# Side-chain replacements in an antibody Fv against bacteriophage lambda head decoration protein D

Target, bacteriophage lambda head decoration protein D: MGLQPVKTTFSSGVPVWQKVDQTAQGGFVLDTTGLTLGNTIAAGTAIVIDEATRKAKPTTADTDTPAGLLYEDVKIEVGATLDVVIAGTIYARRGPAVSAALKAKMPRITFSNSF

Starting Fv, with its heavy (HC) and light (LC) chains each numbered sequentially: VH: EVQLVESGGGLVQPGGSLRLSCAASGFTISDYYMHWVRQAPGKGLEWVAYISTGDDSTSYADSVKGRFTISADTSKNTAYLQMNSLRAEDTAVYYCARDGQKPDDYPYIIKQYDFEYWGQGTLVTVSS VL: DIQMTQSPSSLSASVGDRVTITCRASQSIKDYLAWYQQKPGKAPKLLIYSADVLQSGVPSRFSGSRSGTDFTLTISSLQPEDFATYYCQQAKSFPLTFGQGTKVEIK

Predicted structure:
């Protein structure tokens, strides 16, 4: 088995998640406020949830408290639903950059640099 | 108001060179992706080149690789297309276009490349 | 490279007609498709991005849809100002590619 962690791409495509251990209970509806309809939010994006409204949105600042990371890409449209991973291992190079400040608030998520 | 104004087109012999300019106003080009798209007389649209002016990454159509160079001067808010070793098949109206997406505004947005604003075009004729 | 196959190459229609133009991608591009209108002597104008999102300022008689790799531009009630050539463009990956265009003529 070749263990080349450098920039070699996988030929079978690009799963973002190495392992998903737990998602937040139930689904959430995307809060489209301040987002451009028709764009797509990448899997692995740090997500803030509002349990009272069951709405979720990307973090906008390092001071936010993310619940976890977006499980799959989500097209921005009214009524879009999404799942949030709260524990697991992500291939860090395959998702969007997440700041150290935000990573520190998600201790059950491992950001793997192994591809 | 967003405006893009191309200049520098003209008549040139095969093997010659031209530099096209795309002067931008109403926005800062370093905040956007910029493209060149061309259209031969009576023909369809062909994408030519792309630049991300923030990190100077570029991409080119195979038909122009090695001959054309896209660049930008952020101090003049202007993109350029340097065209060398011109051929008759390079005859076209050349448009510059601003991408609909910004490179760094929301890094979690998956990039897609469409042409939100276009200049009026400048004609390049390559003929002996 | 992702090829875009557009049909028909031309059509004639009357004011008020429903007009459809189709575009097929040679591989999956998800929703990353744009539609442009170009009038003679003018630059193209973006109508629709992300397959079905109407660009600001574009009349609501224009709409887009996707089924797999098949994309459709619809003009629900053709107007005299809609005489133009229409292009689809895949917006997913370099090299960016266009369909060959559809010329719409109004009788």
């Amino acid at each position: 088995m070749g263990l080349q962690p450098v920039k070699t791409t996988f030929s079978s495509g690009v799963p973002v998640w190495q392992k998903v251990d737990q998602t937040a209970q139930g689904g959430f509806v995307l809060d489209t406020t301040g987002l451009t309809l028709g764009n797509t939010i990448a899997a692995g994006t740090a997500i803030v949830i509002d349990e009272a409204t069951r709405k979720a949105k990307p973090t906008t600042a390092d001071t936010d408290t993310p619940a976890g990371l977006l499980y799959e890409d989500v097209k921005i449209e009214v009524g879009a639903t999404l799942d949030v991973v709260i524990a697991g291992t992500i291939y860090a190079r395959r998702g969007p950059a997440v700041s150290a400040a935000l990573k520190a608030k998600m201790p059950r998520i491992t950001f793997s640099n192994s591809f | 108001e967003v405006q893009l104004v191309e200049s520098g087109g003209g008549l040139v012999q095969p093997g010659g060179s031209l530099r096209l300019s795309c002067a931008a106003s109403g926005f800062t080009i370093s905040d956007y992706y910029m493209h060149w798209v061309r259209q031969a007389p009576g023909k369809g649209l062909e994408w030519v080149a792309y630049i991300s002016t923030g990190d100077d990454s570029t991409s080119y159509a195979d038909s122009v690789k090695g001959r054309f160079t896209i660049s930008a001067d952020t101090s003049k808010n202007t993109a350029y297309l340097q065209m060398n070793s011109l051929r008759a098949e390079d005859t076209a109206v050349y448009y510059c276009a601003r991408d609909g997406q910004k490179p760094d505004d929301y890094p979690y947005i998956i990039k897609q490349y469409d042409f939100e604003y276009w200049g009026q075009g400048t004609l390049v004729t390559v003929s002996s | 490279d992702i090829q875009m196959t557009q049909s028909p190459s031309s059509l004639s229609a009357s004011v008020g007609d429903r007009v459809t133009i189709t575009c097929r991608a040679s591989q999956s591009i998800k929703d990353y498709l744009a539609w442009y209108q170009q009038k003679p002597g003018k630059a193209p104008k973006l109508l629709i991005y992300s397959a079905d999102v109407l660009q600001s300022g574009v009349p609501s008689r224009f709409s887009g849809s996707r089924s797999g790799t098949d994309f459709t531009l619809t003009i629900s009630s053709l107007q005299p100002e809609d005489f133009a050539t229409y292009y689809c463009q895949q917006a997913k990956s370099f090299p960016l590619t266009f369909g060959q265009g559809t010329k719409v003529e109004i009788k």

All structures and outcomes here came from computation, and none was measured in the lab.

## 1. LC D31Y and LC Y49F

LC D31 in CDR-L1 lay against target K75 and formed a salt bridge with it, while framework residue LC Y49 hydrogen-bonded to the backbone of target L37. Predicted binding was reduced, so the starting design remained the running best.

In a shifted pose, LC Y31 hydrogen-bonded to target T40 and touched T40 and K75, and LC F49 rested on target G38. These contacts probably did not repay the lost charge pair and hydroxyl bond, though neither replacement can be blamed individually.

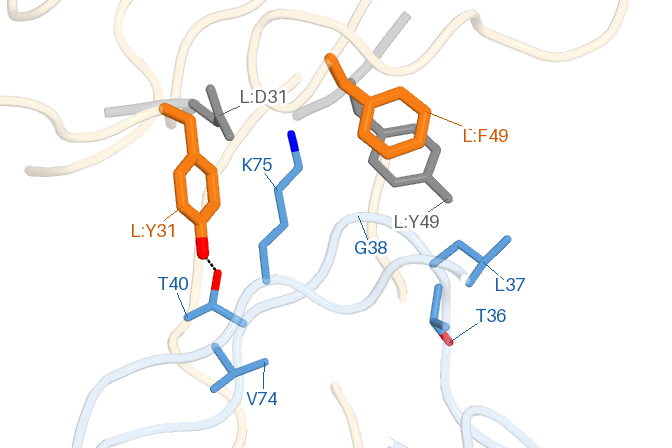
LC D31Y and LC Y49F (old side chains gray, new ones orange) with target residues including L37, G38, T40 and K75 (blue). These views use one predicted model apiece and draw its polar contacts as dashes; the text counts only contacts that most of the models share.

## 2. LC V53G

LC V53 in CDR-L2 only grazed target L37 and G38. With glycine there, computed binding went down.

The position kept no lasting target contact, and the pose moved. Valine may help seat the edge of the interface, or its branched side chain may steady the loop.

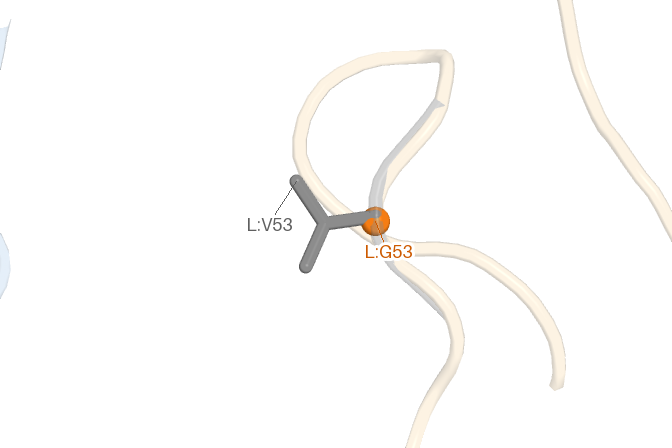
LC V53G, with the old binder overlaid on the new pose and no target residue near enough to draw.

## 3. HC Y108W and HC I110D

In CDR-H3, HC Y108 shared a main-chain hydrogen bond with target A42 and nestled against T45, P58 and P96. HC I110 made a similar bond with target T40 and touched T40, A42 and D73. This candidate was far less likely to bind, by the model.

It could not be placed reliably on the target. Tryptophan may have been too bulky, aspartate may have been repelled by target D73, or both.

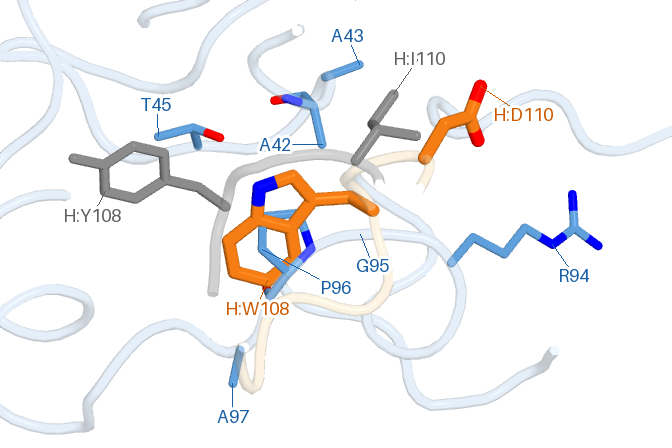
HC Y108W and HC I110D overlaid on the earlier pose, with target residues including A42, T45 and P96.

## 4. HC Q101N

HC Q101 in CDR-H3 hydrogen-bonded to target N39. The asparagine version underperformed in silico.

HC N101 held no consistent contact. The pose shifted, bringing HC Y106 against target T60, while LC S50 lost its packing against target G38. Asparagine keeps the amide but is one methylene shorter, so it probably could not reach target N39.

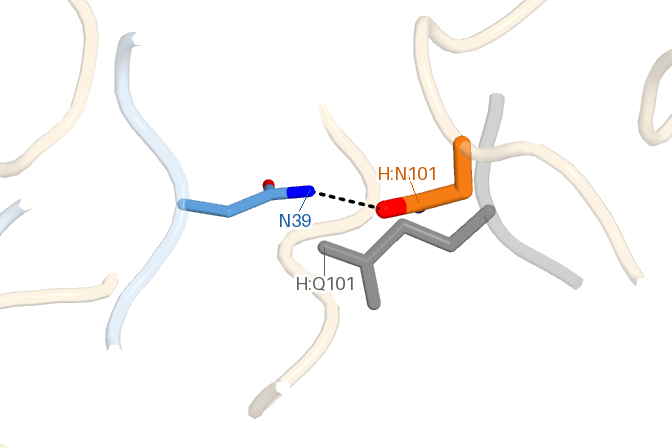
HC Q101N beside target N39.

## 5. HC Y108S and LC D31V

These replacements removed the ring lying against target T45, P58 and P96 and the carboxylate paired with target K75. Computed binding went down sharply.

No dependable pose emerged. Serine cannot fill a tyrosine's space and valine cannot form a salt bridge, so two parts of the interface were probably weakened together, in unknown proportions.

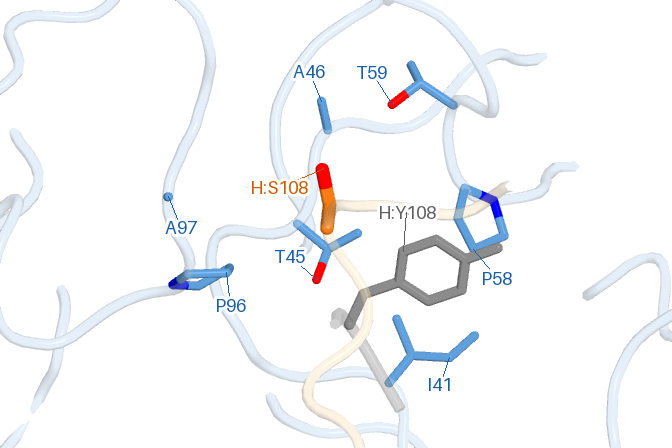
HC Y108S among target residues including T45, P58 and P96.

## 6. HC I110L

HC I110, which sat against target T40, A42 and D73 and bonded to the T40 backbone, was exchanged for its isomer. Predicted binding was greatly reduced.

The model found no convincing arrangement for the complex. Isoleucine branches at the beta carbon and favors an extended backbone, whereas leucine branches farther out. That shape may have supported both the local fit and the strand-like pairing with the target.

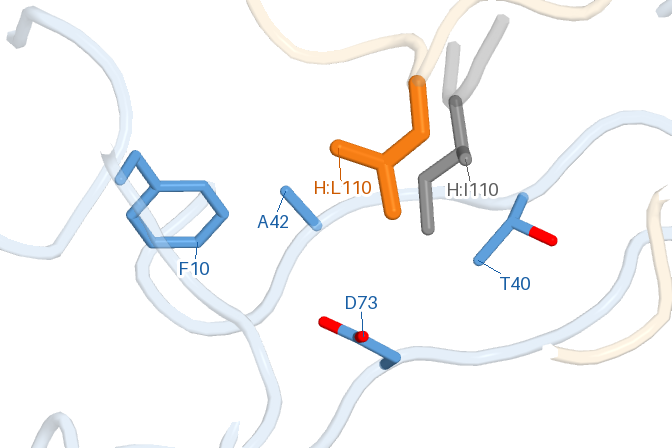
HC I110L with target F10, T40, A42 and D73.

## 7. LC D52N and LC V53T

In CDR-L2, LC D52 formed a salt bridge with target K75, and LC V53 brushed target L37 and G38. The candidate underperformed the running best, still the starting design, in silico.

Neither new residue stayed in contact as the pose changed, and LC D31 also lost its salt bridge to target K75. Removing a charge or placing a hydroxyl where valine had a methyl could each have unsettled the loop.

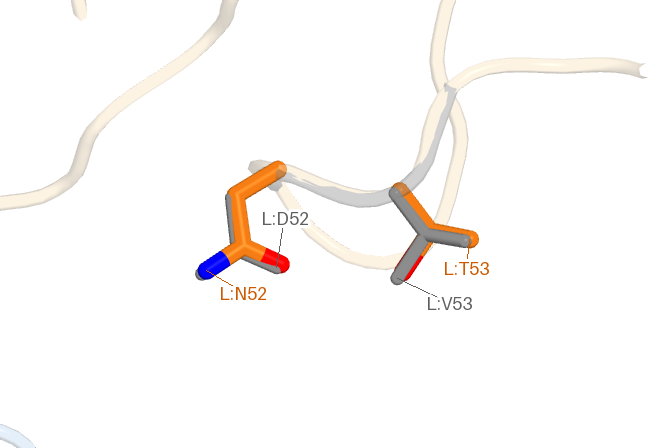
LC D52N and LC V53T, with the old binder overlaid on the new pose and no target residue within drawing range.

## 8. LC D52N

Here only the aspartate paired with target K75 in CDR-L2 was replaced. Predicted binding improved, and LC D52N was carried forward in the new running best.

LC N52 hydrogen-bonded to target K75, which kept its salt bridge to LC D31. One acidic partner may have sufficed, with a neutral amide costing less to bury than a second carboxylate. The comparison also pointed to LC V53T as the liability in candidate 7.

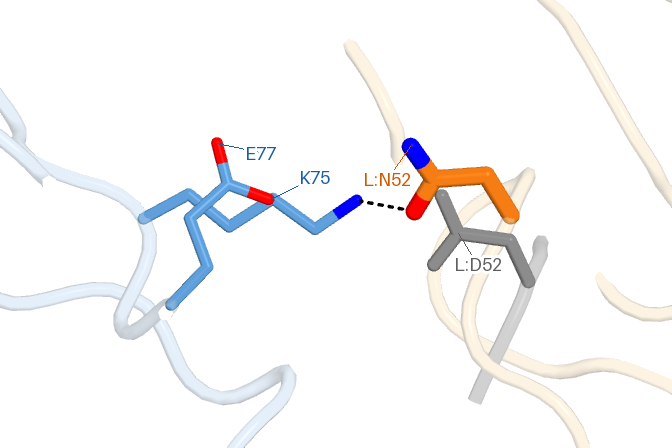
LC D52N with target K75 and E77.

## 9. HC G54Y

HC G54 in CDR-H2 had no regular contact with the target. Predicted binding was essentially unchanged with tyrosine, and the replacement was not kept.

The ring found no steady partner either, probably because it sat outside the interface.

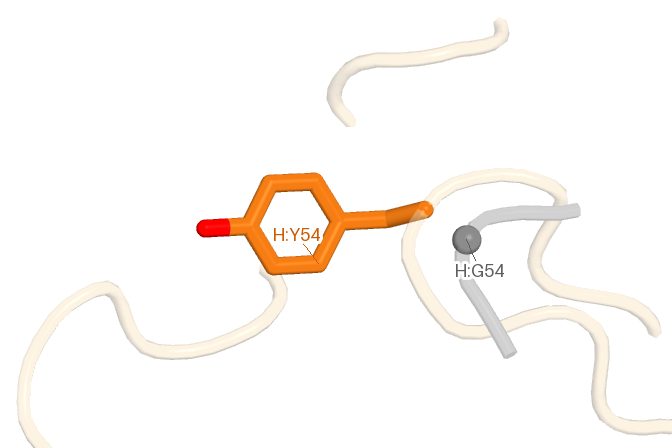
HC G54Y, with no target residue close enough to show.

## 10. LC D31F and LC N52L

Both old residues engaged target K75, LC D31 through a salt bridge and LC N52 through a hydrogen bond. By the model, the candidate was much less likely to bind.

Its placement was too uncertain to read contacts from. Two hydrophobic side chains would presumably have left the lysine's charged tip without its polar partners.

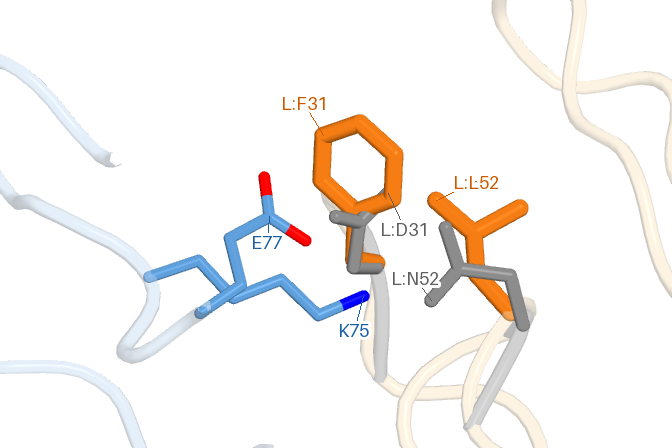
LC D31F and LC N52L overlaid on the earlier pose, with target K75 and E77.

## 11. HC P103A and HC K111Q

Neither HC P103 nor HC K111, both in CDR-H3, touched the target consistently. Computed binding went up, and both replacements joined LC D52N in the running best.

The new residues made no stable contacts either, so contacts did not explain the gain. Releasing proline's backbone constraint or removing a positive charge may have helped the loop settle, but neither was tested alone.

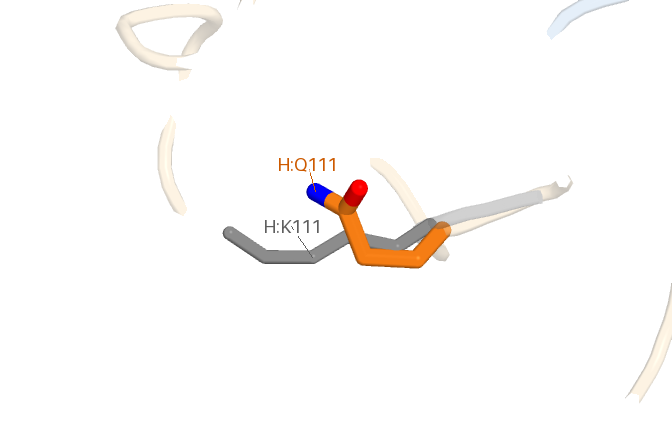
HC K111Q, with no target residue near enough to draw.

## 12. HC G54Y and HC K102S

HC G54 in CDR-H2 and HC K102 in CDR-H3 both lacked persistent target contacts. The candidate performed about as well as the running best in silico and was set aside.

HC Y54 now leaned on target Q4, while HC S102 remained unengaged. The added peripheral contact may have been worth little, or the serine may have offset it.

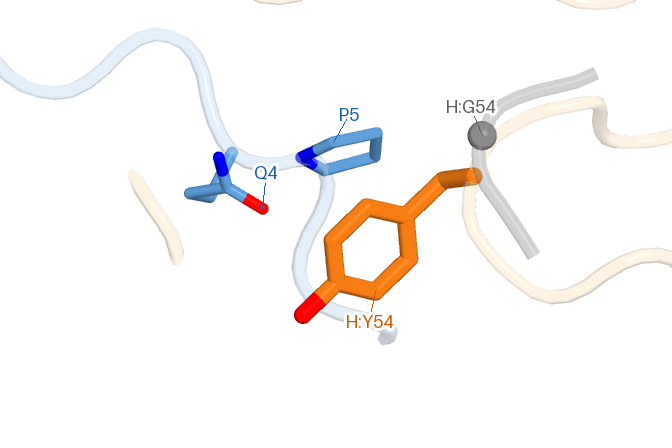
HC G54Y near target Q4 and P5, with the old binder overlaid on the new pose.

## 13. LC K30R

LC K30 in CDR-L1 formed a salt bridge with target D73. Arginine reduced predicted binding.

LC R30 kept the bridge and added packing against target D73, but neighboring LC D31 lost its packing against target K75. The larger guanidinium group may have disturbed the fit of the adjacent charge pair.

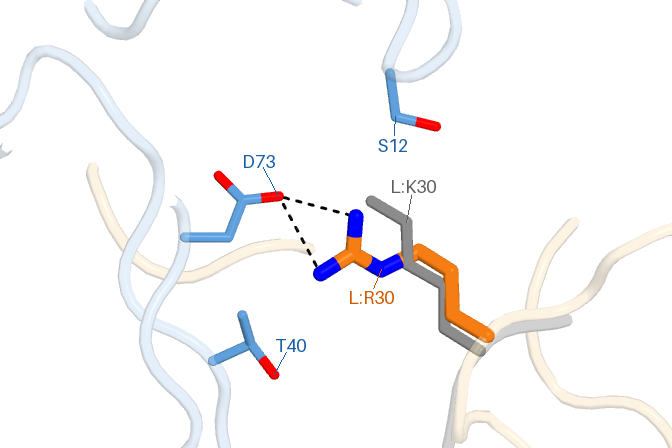
LC K30R with target S12, T40 and D73.

## 14. LC V53A

In the running best, LC V53 made glancing contact with target L37, G38 and K75. Computed binding went down with alanine.

LC A53 only skimmed target G38. Taken with the glycine and threonine results, this suggested that both valine's bulk and its nonpolar character mattered.

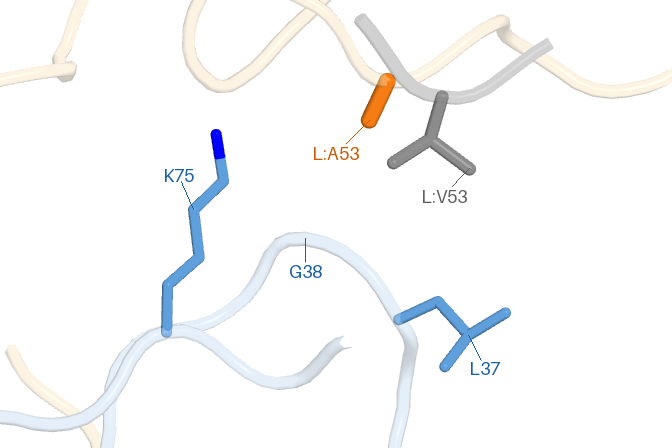
LC V53A with target L37, G38 and K75.

## The resulting design

The overall best was candidate 11, carrying LC D52N, HC P103A and HC K111Q. Its predicted binding was improved over the start, and its interface was modelled with confidence.

Final sequence: VH: EVQLVESGGGLVQPGGSLRLSCAASGFTISDYYMHWVRQAPGKGLEWVAYISTGDDSTSYADSVKGRFTISADTSKNTAYLQMNSLRAEDTAVYYCARDGQKADDYPYIIQQYDFEYWGQGTLVTVSS VL: DIQMTQSPSSLSASVGDRVTITCRASQSIKDYLAWYQQKPGKAPKLLIYSANVLQSGVPSRFSGSRSGTDFTLTISSLQPEDFATYYCQQAKSFPLTFGQGTKVEIK

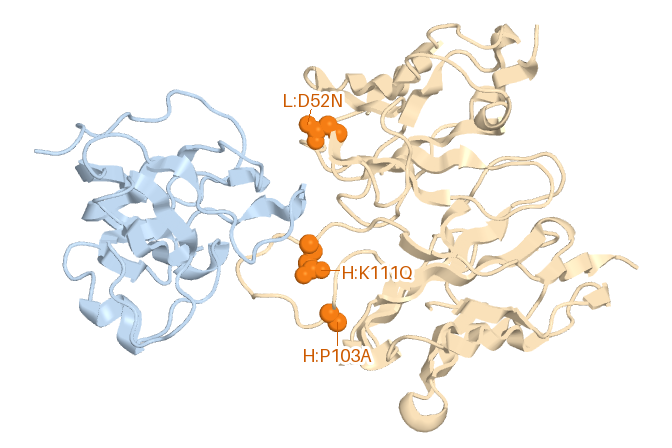
The whole final complex, with the target pale blue, the binder pale orange and side chains that differ from the start as orange spheres.

## What the predictions favored

CDR-H3 carried one part of the interface, with main-chain bonds from HC Y108 to target A42 and from HC I110 to target T40. The predictions favored isoleucine at HC 110 and glutamine's reach from HC 101 to target N39. Tyrosine appeared to suit target T45, P58 and P96, although HC Y108 was never replaced alone. In the final model, HC I109 also lay against target N39, and HC Q112 bonded to the backbone of target G38.

The LC supplied mostly polar partners: lysine at LC 30 for target D73, and aspartate at LC 31 plus a neutral amide at LC 52 for target K75. LC Y49 and LC S50 hydrogen-bonded to the target backbone at L37 and G38, with valine preferred nearby at LC 53.

The predictions argued against surrounding target K75 with hydrophobic side chains and against making LC 53 smaller or polar. They also discouraged treating similar residues as interchangeable, since HC I110L, HC Q101N and LC K30R each preserved the general chemistry yet reduced predicted binding.